# Reading an antibody interface with a DUF4890 protein

The starting design is an antibody Fv that sits against a charged, largely helical surface of its target, a DUF4890 domain-containing protein from Chitinophagaceae. All structures and binding outcomes here are predicted by computation, not measured.

Target sequence: MKKLILLFVLFSIGTTTNAQDFKAMQRSQEKTIKTAYKKKKVTEVEYEKLMREQEVIKQTIEKYEADKNLDPHEKNVIQDKLDRAERRLKRYKTNSERY

Starting design: VH: QVQLVQSGAEVKKPGSSVKVSCKASGGSFSKFANGWVRQAPGQGLEWMGVIYPSYGRTDYPQRFQGRVTITADESTATAYMELRSLRSDDTAVYYCARFGFDPGTGRYKYYWGQGTLVTVSS VL: DIQMTQSPSSLSASVGDRVTITCRASDMIDAFVNWYQHKPGEAPKLLIYSAFFLQTGVPSRFSGSGSGTDFTLTINNLQPEDFATYYCQQDEDNAYSFGGGTKVEIK

Backbone model:
């Protein structure tokens, strides 16, 4: 019973992951970057680099959604870009650079 | 439209220093970085460093560390690049650039000065 | 400082050709690559920023591709005004290093 319910949930989630989900993740990450800049946790140059990276992520999602369905490779590319951007933000918040 | 006007050509002796100015007009001076690039005769483009006027922060590549100083004066919208201990292979055209990504428009902004020839000879 | 290795150093091409120029970074730079056109007596001109994005006013026959450490500038349907020297530049770190340049000459 539990295994069947879990399998059904995983199957449904896996088949419904879409470009809108990635767009929401990107918007959330962008908001986190803007907050870090407002709180002076990243420098102006770091903020500009982070925001250019966000534009690349947005354009990648838009490019891949052209056929409505993201394939597994496209999802991995988008996820990798989001992960790299998150690591960059963490690096910038903890480096020795100052305002 | 943003315009960058650099100071005029200079002739210098080895061992001296040079200070090139780059005055910006139009747009906001403090929101963009000011970078410096040079090209020696027969050579490629070479990045020399940058200043971020809002915070006064500078960054230099290793080969120029200790020889170059970049400064900015917000009140006159002018950036300066000083290169010390000049050698003959510092003969080059020096360009200033003003650049940054504008998050409001989603566009990258990049503007160049006209270049300043610095000749180093004995 | 991150180094950029650009190839070829020069090439000969005819009007209408497709030209490909490559850059390799000494470390991971994601999409932090800019491409410039430089003609004698003029300031450099930004063509492509963030590896992919065409600067305002640049013809669509220019395109950029790549990620990580390997990047390509492509010029389709080469025009007489495209004979120039082309440079990549990384802006991932604060050294903003240029590649050595590629001179595109008339065959």
């Amino acid at each position: 019973m539990k295994k069947l319910i879990l399998l059904f949930v995983l199957f449904s989630i896996g088949t419904t992951t879409n470009a809108q989900d990635f767009k929401a993740m990107q918007r959330s990450q962008e908001k986190t970057i803007k907050t870090a800049y407002k709180k002076k946790k990243v420098t102006e140059v770091e903020y500009e680099k982070l925001m250019r990276e966000q534009e690349v992520i947005k354009q990648t999602i838009e490019k891949y959604e052209a056929d409505k369905n993201l394939d597994p490779h496209e999802k991995n590319v988008i996820q990798d870009k989001l992960d790299r951007a998150e690591r960059r933000l963490k690096r910038y918040k903890t480096n020795s650079e100052r305002y | 439209q943003v315009q960058l006007v650099q100071s005029g050509a200079e002739v210098k002796k080895p061992g001296s220093s040079v200070k090139v100015s780059c005055k910006a007009s139009g747009g906001s001076f403090s929101k963009f970085a000011n970078g410096w690039v040079r090209q020696a005769p027969g050579q490629g483009l070479e990045w020399m460093g940058v200043i971020y006027p809002s915070y006064g922060r500078t960054d230099y590549p290793q080969r120029f560390q200790g020889r170059v100083t970049i400064t900015a004066d917000e009140s006159t919208a002018t950036a300066y690049m000083e290169l010390r201990s000049l050698r003959s292979d510092d003969t080059a055209v020096y360009y200033c650039a003003r650049f940054g990504f504008d998050p409001g428009t989603g566009r990258y902004k990049y503007y160049w000065g006209q270049g300043t020839l610095v000749t180093v000879s004995s | 400082d991150i180094q950029m290795t650009q190839s070829p150093s020069s090439l000969s091409a005819s009007v209408g050709d497709r030209v490909t120029i490559t850059c390799r970074a000494s470390d991971m730079i994601d999409a932090f690559v800019n491409w410039y056109q430089h003609k004698p007596g003029e300031a450099p001109k930004l063509l492509i920023y963030s590896a992919f994005f065409l600067q305002t006013g640049v013809p669509s026959r220019f395109s950029g591709s790549g990620s990580g450490t390997d990047f390509t500038l492509t010029i389709n349907n080469l025009q007489p005004e495209d004979f120039a020297t082309y440079y990549c530049q990384q802006d991932e770190d604060n050294a903003y290093s240029f590649g050595g340049g590629t001179k595109v000459e008339i065959k």

HC and LC mark the binder's heavy and light chains. Numbering runs sequentially along each chain and follows no antibody scheme.

LC F32 nestles among target K49, R52, E53 and R88. Around it, LC D30, D91 and E92 form salt bridges with target arginines, while LC F52 and F53 cover target V56. HC F101 lies against target M51 and R52, and HC Y52 against target V45. Each trial makes one replacement in the best design so far and is judged against that design.

## CDR-L2 and CDR-L1

Would ordering LC F53Y give me a better binder than I have now?

Prediction: No, a worse binder, so the starting design stays. In CDR-L2, the phenylalanine rests on target E55, V56 and Q59. Tyrosine only grazes E55 and Q59, and the binder shifts, with LC D30 trading its salt bridge to target R88 for one to K81. The added hydroxyl may be hard to accommodate in the original pose.

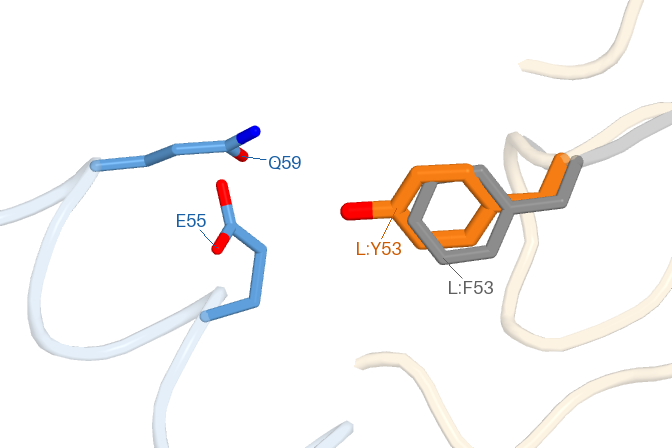
LC F53Y near target E55 and Q59, with the old binder laid onto the new pose, the old side chain gray, the new one orange and target residues blue. These views use one predicted model apiece and draw its polar contacts as dashes; a bond that most other predictions lack is treated as absent in the text.

Does LC D30N weaken or strengthen the association with the target?

Prediction: It weakens it, and aspartate stays. This CDR-L1 residue forms salt bridges with target R84 and R88, though it also lies near the like-charged target E53. Asparagine, similar in shape but neutral, hardly reaches any of them, and LC E92 loses its bridge to target R91. Attraction to the arginines seems to outweigh the repulsion.

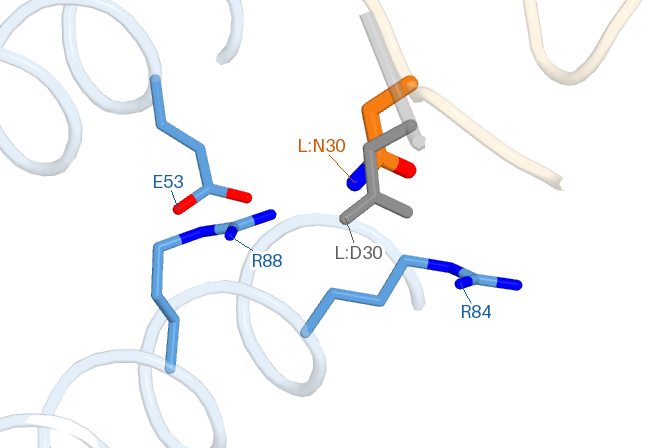
LC D30N with target E53, R84 and R88.

## The heavy-chain tyrosines

Could HC Y108L weaken the interaction with the target?

Prediction: Unlikely; it should strengthen it, and this becomes the best design so far. The CDR-H3 tyrosine leans on target R52, whereas leucine makes no lasting target contact. The contacts alone do not explain the gain, although a smaller side chain might leave R52 freer to settle against its other partners.

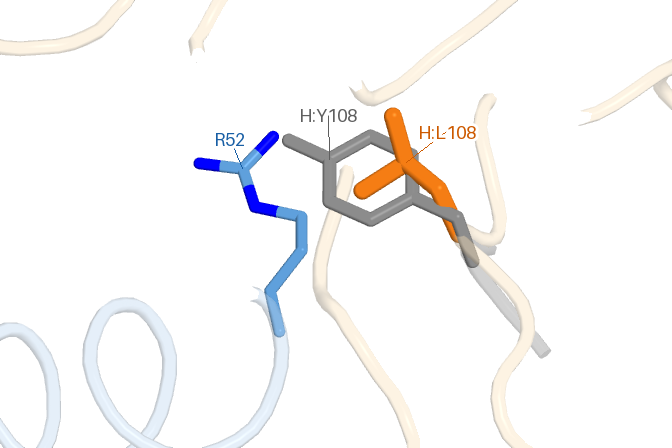
HC Y108L with target R52.

I'm deciding whether to order HC Y55E. Does it bind better or worse than the best design so far?

Prediction: Neither, it's about the same, so tyrosine stays. By now this CDR-H2 ring only brushes target T43, E44, V45 and Y99. Glutamate lies against E44 and hydrogen-bonds to its backbone, but LC M28 comes away from target R84. The gain and loss may offset each other.

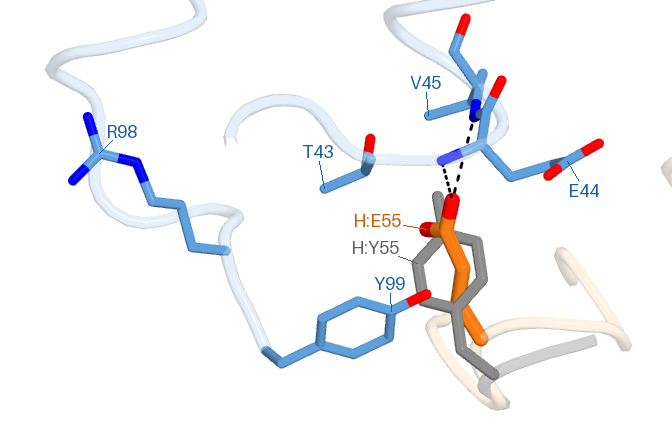
HC Y55E with target T43, E44, V45, R98 and Y99.

## The light-chain loops along the helix

Would LC N94Q give me a better binder?

Prediction: No, a worse one, and it is set aside. The CDR-L3 asparagine hydrogen-bonds to target K49. Glutamine carries the same amide on a longer arm, yet finds no stable partner. LC E92 also loses its backbone hydrogen bond to K49, and HC F101 leaves target M51 and R52, though LC Y49 meets R52. Reach appears to matter as much as chemistry here.

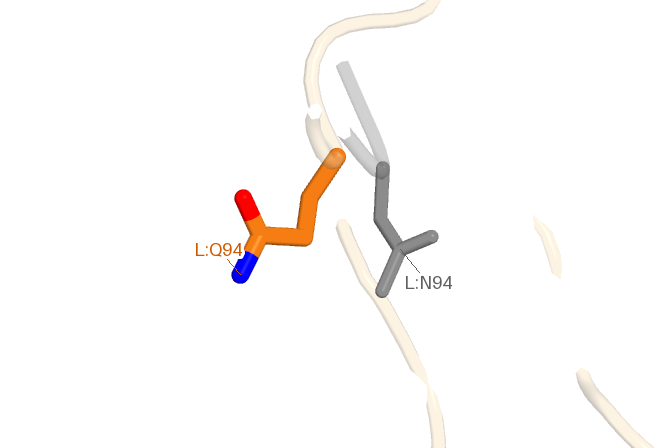
LC N94Q, with the old binder laid onto the new pose and no target residue near enough to draw.

Does LC F53M weaken or strengthen the binder's hold?

Prediction: It does neither, and phenylalanine is retained. Of the ring's contacts with target E55, V56 and Q59, methionine keeps only Q59, which neighboring LC F52 now also reaches. Set beside the tyrosine result, this suggests that a nonpolar side chain matters more here than a ring.

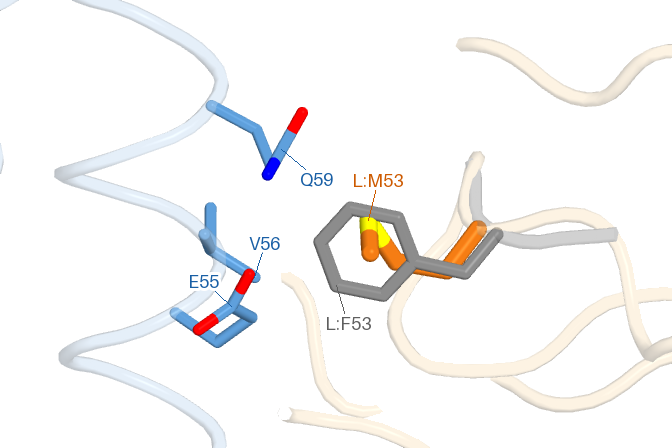
LC F53M with target E55, V56 and Q59.

Could LC F32W weaken the interaction?

Prediction: Yes, it likely weakens it greatly, so phenylalanine stays. This CDR-L1 ring fits among target K49, R52, E53 and R88, whose charged tips sit on hydrocarbon stems that suit a nonpolar partner. With tryptophan, the binder cannot be placed reliably, so its contacts are unknown. The larger ring probably does not fit.

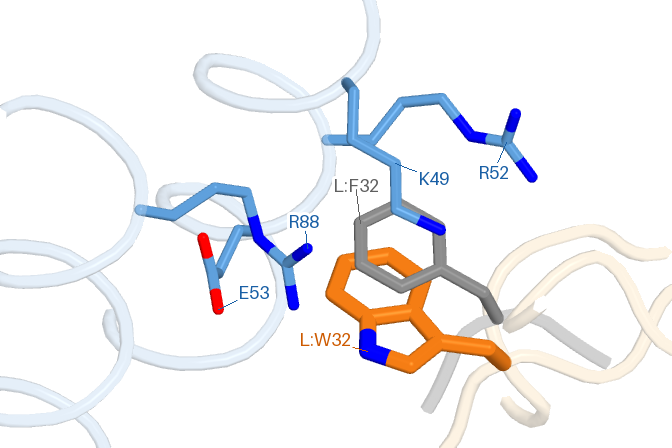
LC F32W with target K49, R52, E53 and R88.

## The heavy-chain loops and neighboring CDR-L3

Suppose I order HC R57Q. Does it bind better or worse than the best design so far?

Prediction: Far worse; binding drops sharply, and arginine stays. This CDR-H2 residue only skims target R98. Glutamine has no consistent target contact, and LC M28 loses its packing against target R84. These small changes do not explain so large a drop.

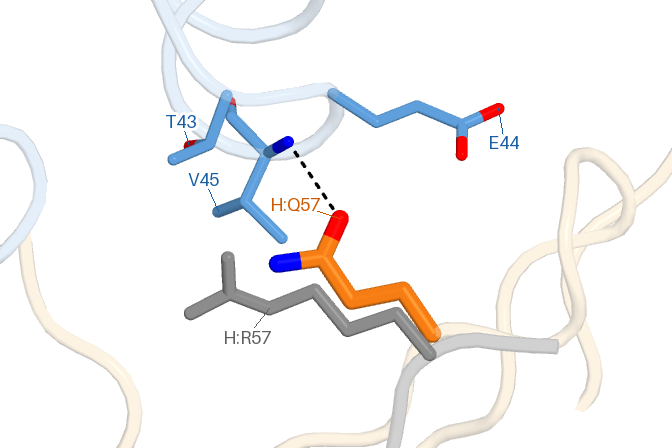
HC R57Q with target T43, E44 and V45, the old binder laid onto the new pose.

Would ordering HC G100Y improve on the binder I have?

Prediction: No, it gives a worse binder and is not kept. The CDR-H3 glycine lies just within reach of target E48. Despite its bulk, tyrosine makes no steady contact, although HC Y55 settles against target E44. The loop may need glycine's small size or backbone freedom.

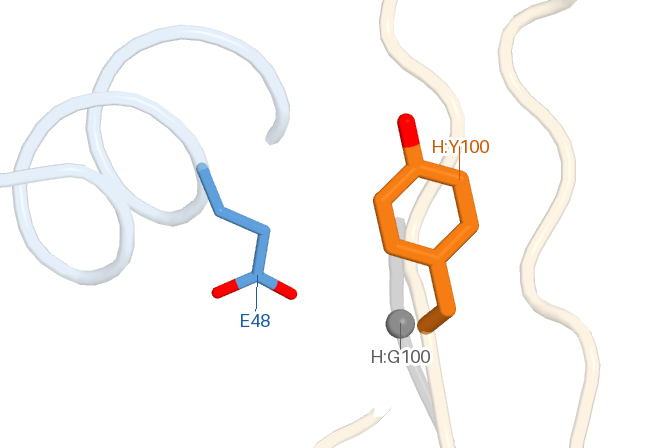
HC G100Y with target E48.

Does HC F101W weaken or strengthen the association?

Prediction: It does neither, so phenylalanine remains. This CDR-H3 ring currently lies against target E48, M51 and R52. Tryptophan keeps E48 and R52 and exchanges M51 for E55. This part of the helix seems to have room for a larger ring without rewarding it.

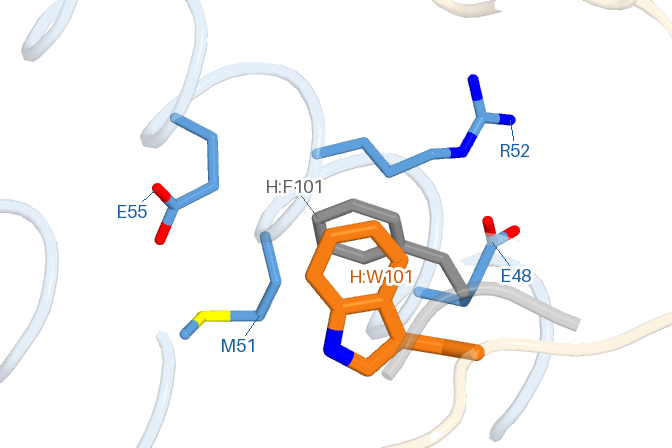
HC F101W with target E48, M51, R52 and E55.

Could LC D93T weaken the interaction with the target?

Prediction: Unlikely; it should strengthen it, and it joins HC Y108L in the best design so far. Aspartate and threonine alike only graze target K49, so the contacts leave the gain unexplained. One possibility is that removing a charge beside the acidic LC D91 and E92 eases repulsion within CDR-L3.

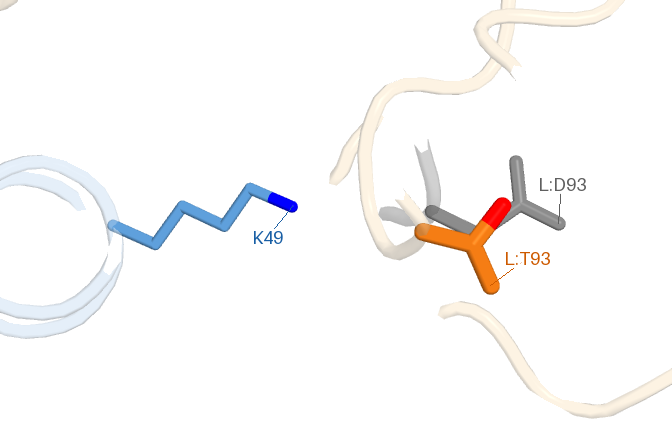
LC D93T with target K49.

I'm considering HC Y55R. Does it bind better or worse than the best design so far?

Prediction: Worse; binding drops, and tyrosine stays. The ring now rests on T43 in a target loop, while arginine merely brushes target R98. HC F99 and L108 gain contact with target V45, but LC F32 leaves target R52, and LC D30 swaps its bridges to target R84 and R88 for one to K81. Since glutamate is tolerated here, positive charge near R98 may be what unsettles the interface.

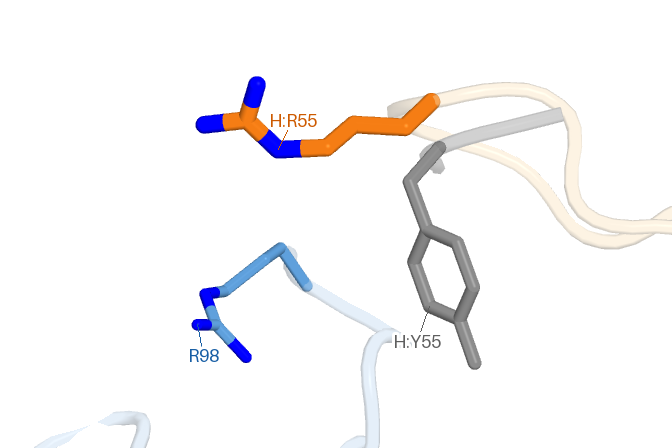
HC Y55R with target R98, the old binder laid onto the new pose.

Would HC P103V give me a better binder than I have now?

Prediction: No, an equivalent one, so proline is retained. In CDR-H3, proline has no regular contact with the target, whereas valine reaches target Y47 and M51. The new nonpolar packing may be offset by the loss of proline's rigidity.

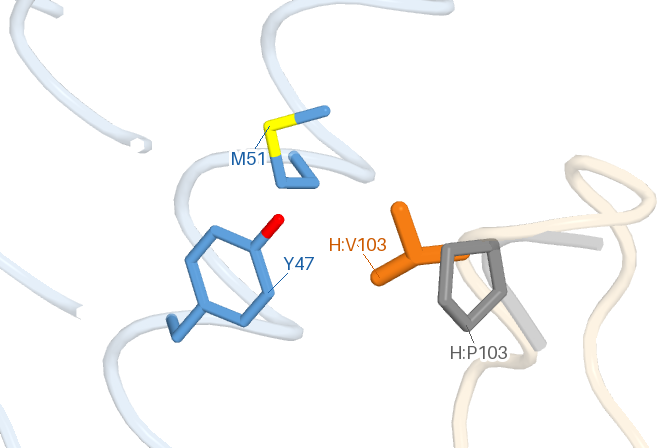
HC P103V with target Y47 and M51.

Does HC F101H weaken or strengthen binding?

Prediction: It weakens it and is not carried forward. At this stage phenylalanine touches target E48 and M51, while histidine sits against target Y47 and E48. Tryptophan gives up M51 at no apparent cost, so histidine's smaller, more polar ring is a likelier cause than that lost contact alone.

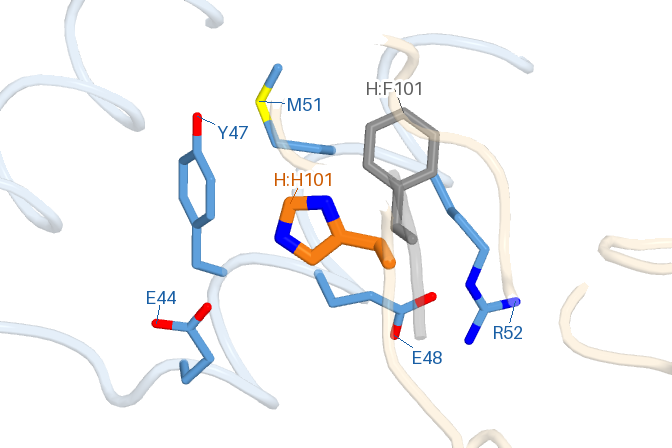
HC F101H with target E44, Y47, E48, M51 and R52.

Could HC A33I weaken the interaction?

Prediction: Yes, it likely does, and alanine stays. This CDR-H1 alanine makes no lasting target contact. Isoleucine just reaches target V45, while HC Y55 lifts off target T43. The branched side chain may crowd the neighboring loops.

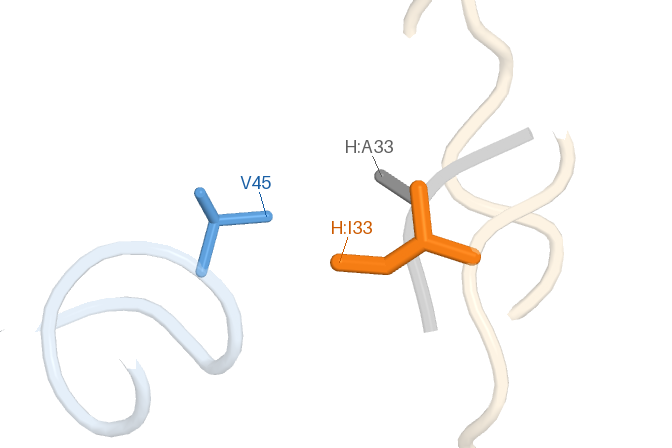
HC A33I with target V45.

If I order HC F101E, does it bind better or worse than the best design so far?

Prediction: Far worse; binding falls steeply, so phenylalanine stays. The packing against target E48 and M51 disappears, and glutamate finds no stable partner. It probably suffers both from lacking a broad nonpolar face and from bringing negative charge toward E48.

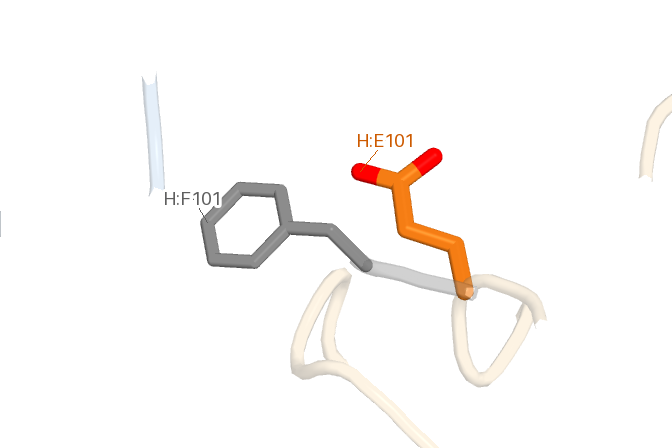
HC F101E, with the old binder laid onto the new pose and no target residue near enough to draw.

## The light chain around target R52

Would ordering LC F32Y give me a better binder?

Prediction: No, a far worse one, and it is set aside. Tyrosine keeps phenylalanine's packing against target K49 and R88 and adds a hydrogen bond to the K49 backbone, but loses target R52 and E53. The binder shifts, separating LC A31 from target V56 and breaking the hydrogen bond from LC S50 to R52. Together with tryptophan, this suggests a site too snug even for an extra hydroxyl.

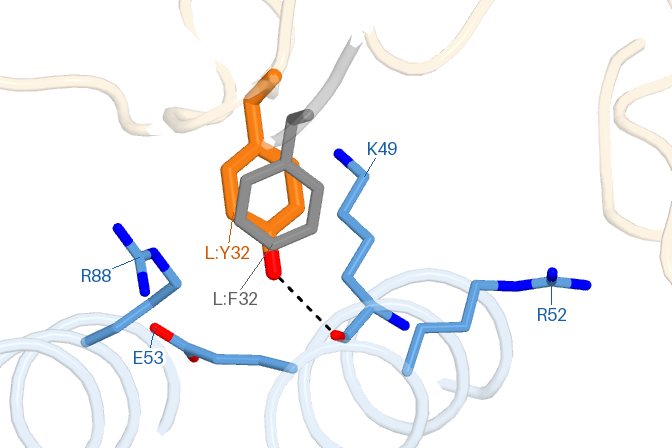
LC F32Y with target K49, R52, E53 and R88.

Does LC S50G weaken or strengthen the association?

Prediction: It weakens it, so serine stays. This CDR-L2 serine hydrogen-bonds to target R52, while glycine only skims R52 and V56. HC K31 gains a salt bridge to target E44, and LC D30 switches from target R88 to K81. Meanwhile LC F32 loses R52, and LC N94 loses its hydrogen bond to target K49. Serine may help hold R52 in place for its neighbors.

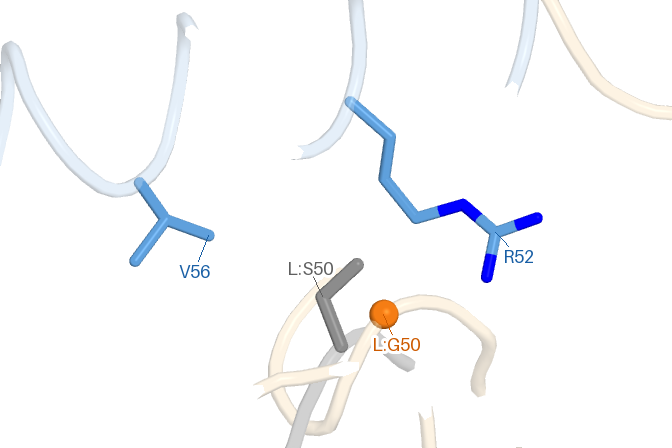
LC S50G with target R52 and V56.

## The whole interface

The best design overall carries HC Y108L and LC D93T. It is predicted to bind far better than the starting design, and its interface is modelled with confidence.

Final design: VH: QVQLVQSGAEVKKPGSSVKVSCKASGGSFSKFANGWVRQAPGQGLEWMGVIYPSYGRTDYPQRFQGRVTITADESTATAYMELRSLRSDDTAVYYCARFGFDPGTGRLKYYWGQGTLVTVSS VL: DIQMTQSPSSLSASVGDRVTITCRASDMIDAFVNWYQHKPGEAPKLLIYSAFFLQTGVPSRFSGSGSGTDFTLTINNLQPEDFATYYCQQDETNAYSFGGGTKVEIK

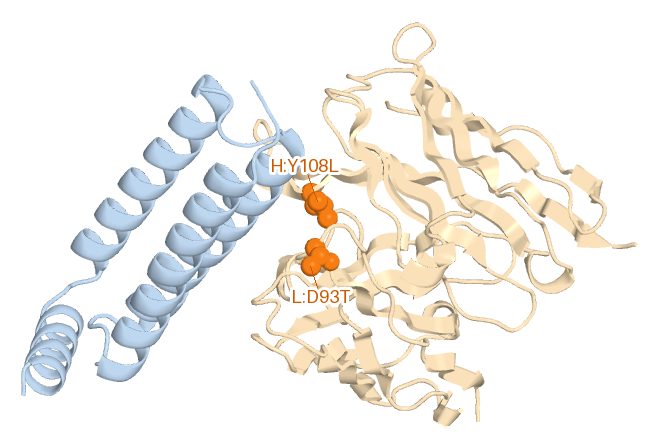
The final complex, with the target pale blue, the binder pale orange and the side chains of HC Y108L and LC D93T as orange spheres.

The predictions favor a light chain fitted closely around target K49 and R52. That means phenylalanine at LC 32, short hydrogen-bonding side chains at LC S50 and N94, and acids facing the target's arginines. Among those acids, LC D30 is tested directly, while the case for LC D91 and E92 rests on their modelled salt bridges. Alongside this core, LC 53 suits nonpolar phenylalanine or methionine, and HC 101 a large aromatic ring.

At positions with little direct contact, the predictions favor leucine at HC 108 and threonine at LC 93, and keeping HC A33, R57 and G100. They argue against enlarging LC F32, adding a hydroxyl at LC 53, lengthening LC N94, or placing histidine or glutamate at HC 101 or arginine at HC 55. New contacts alone do not promise better predicted binding, especially when they come at the expense of those around target K49, R52 and R88.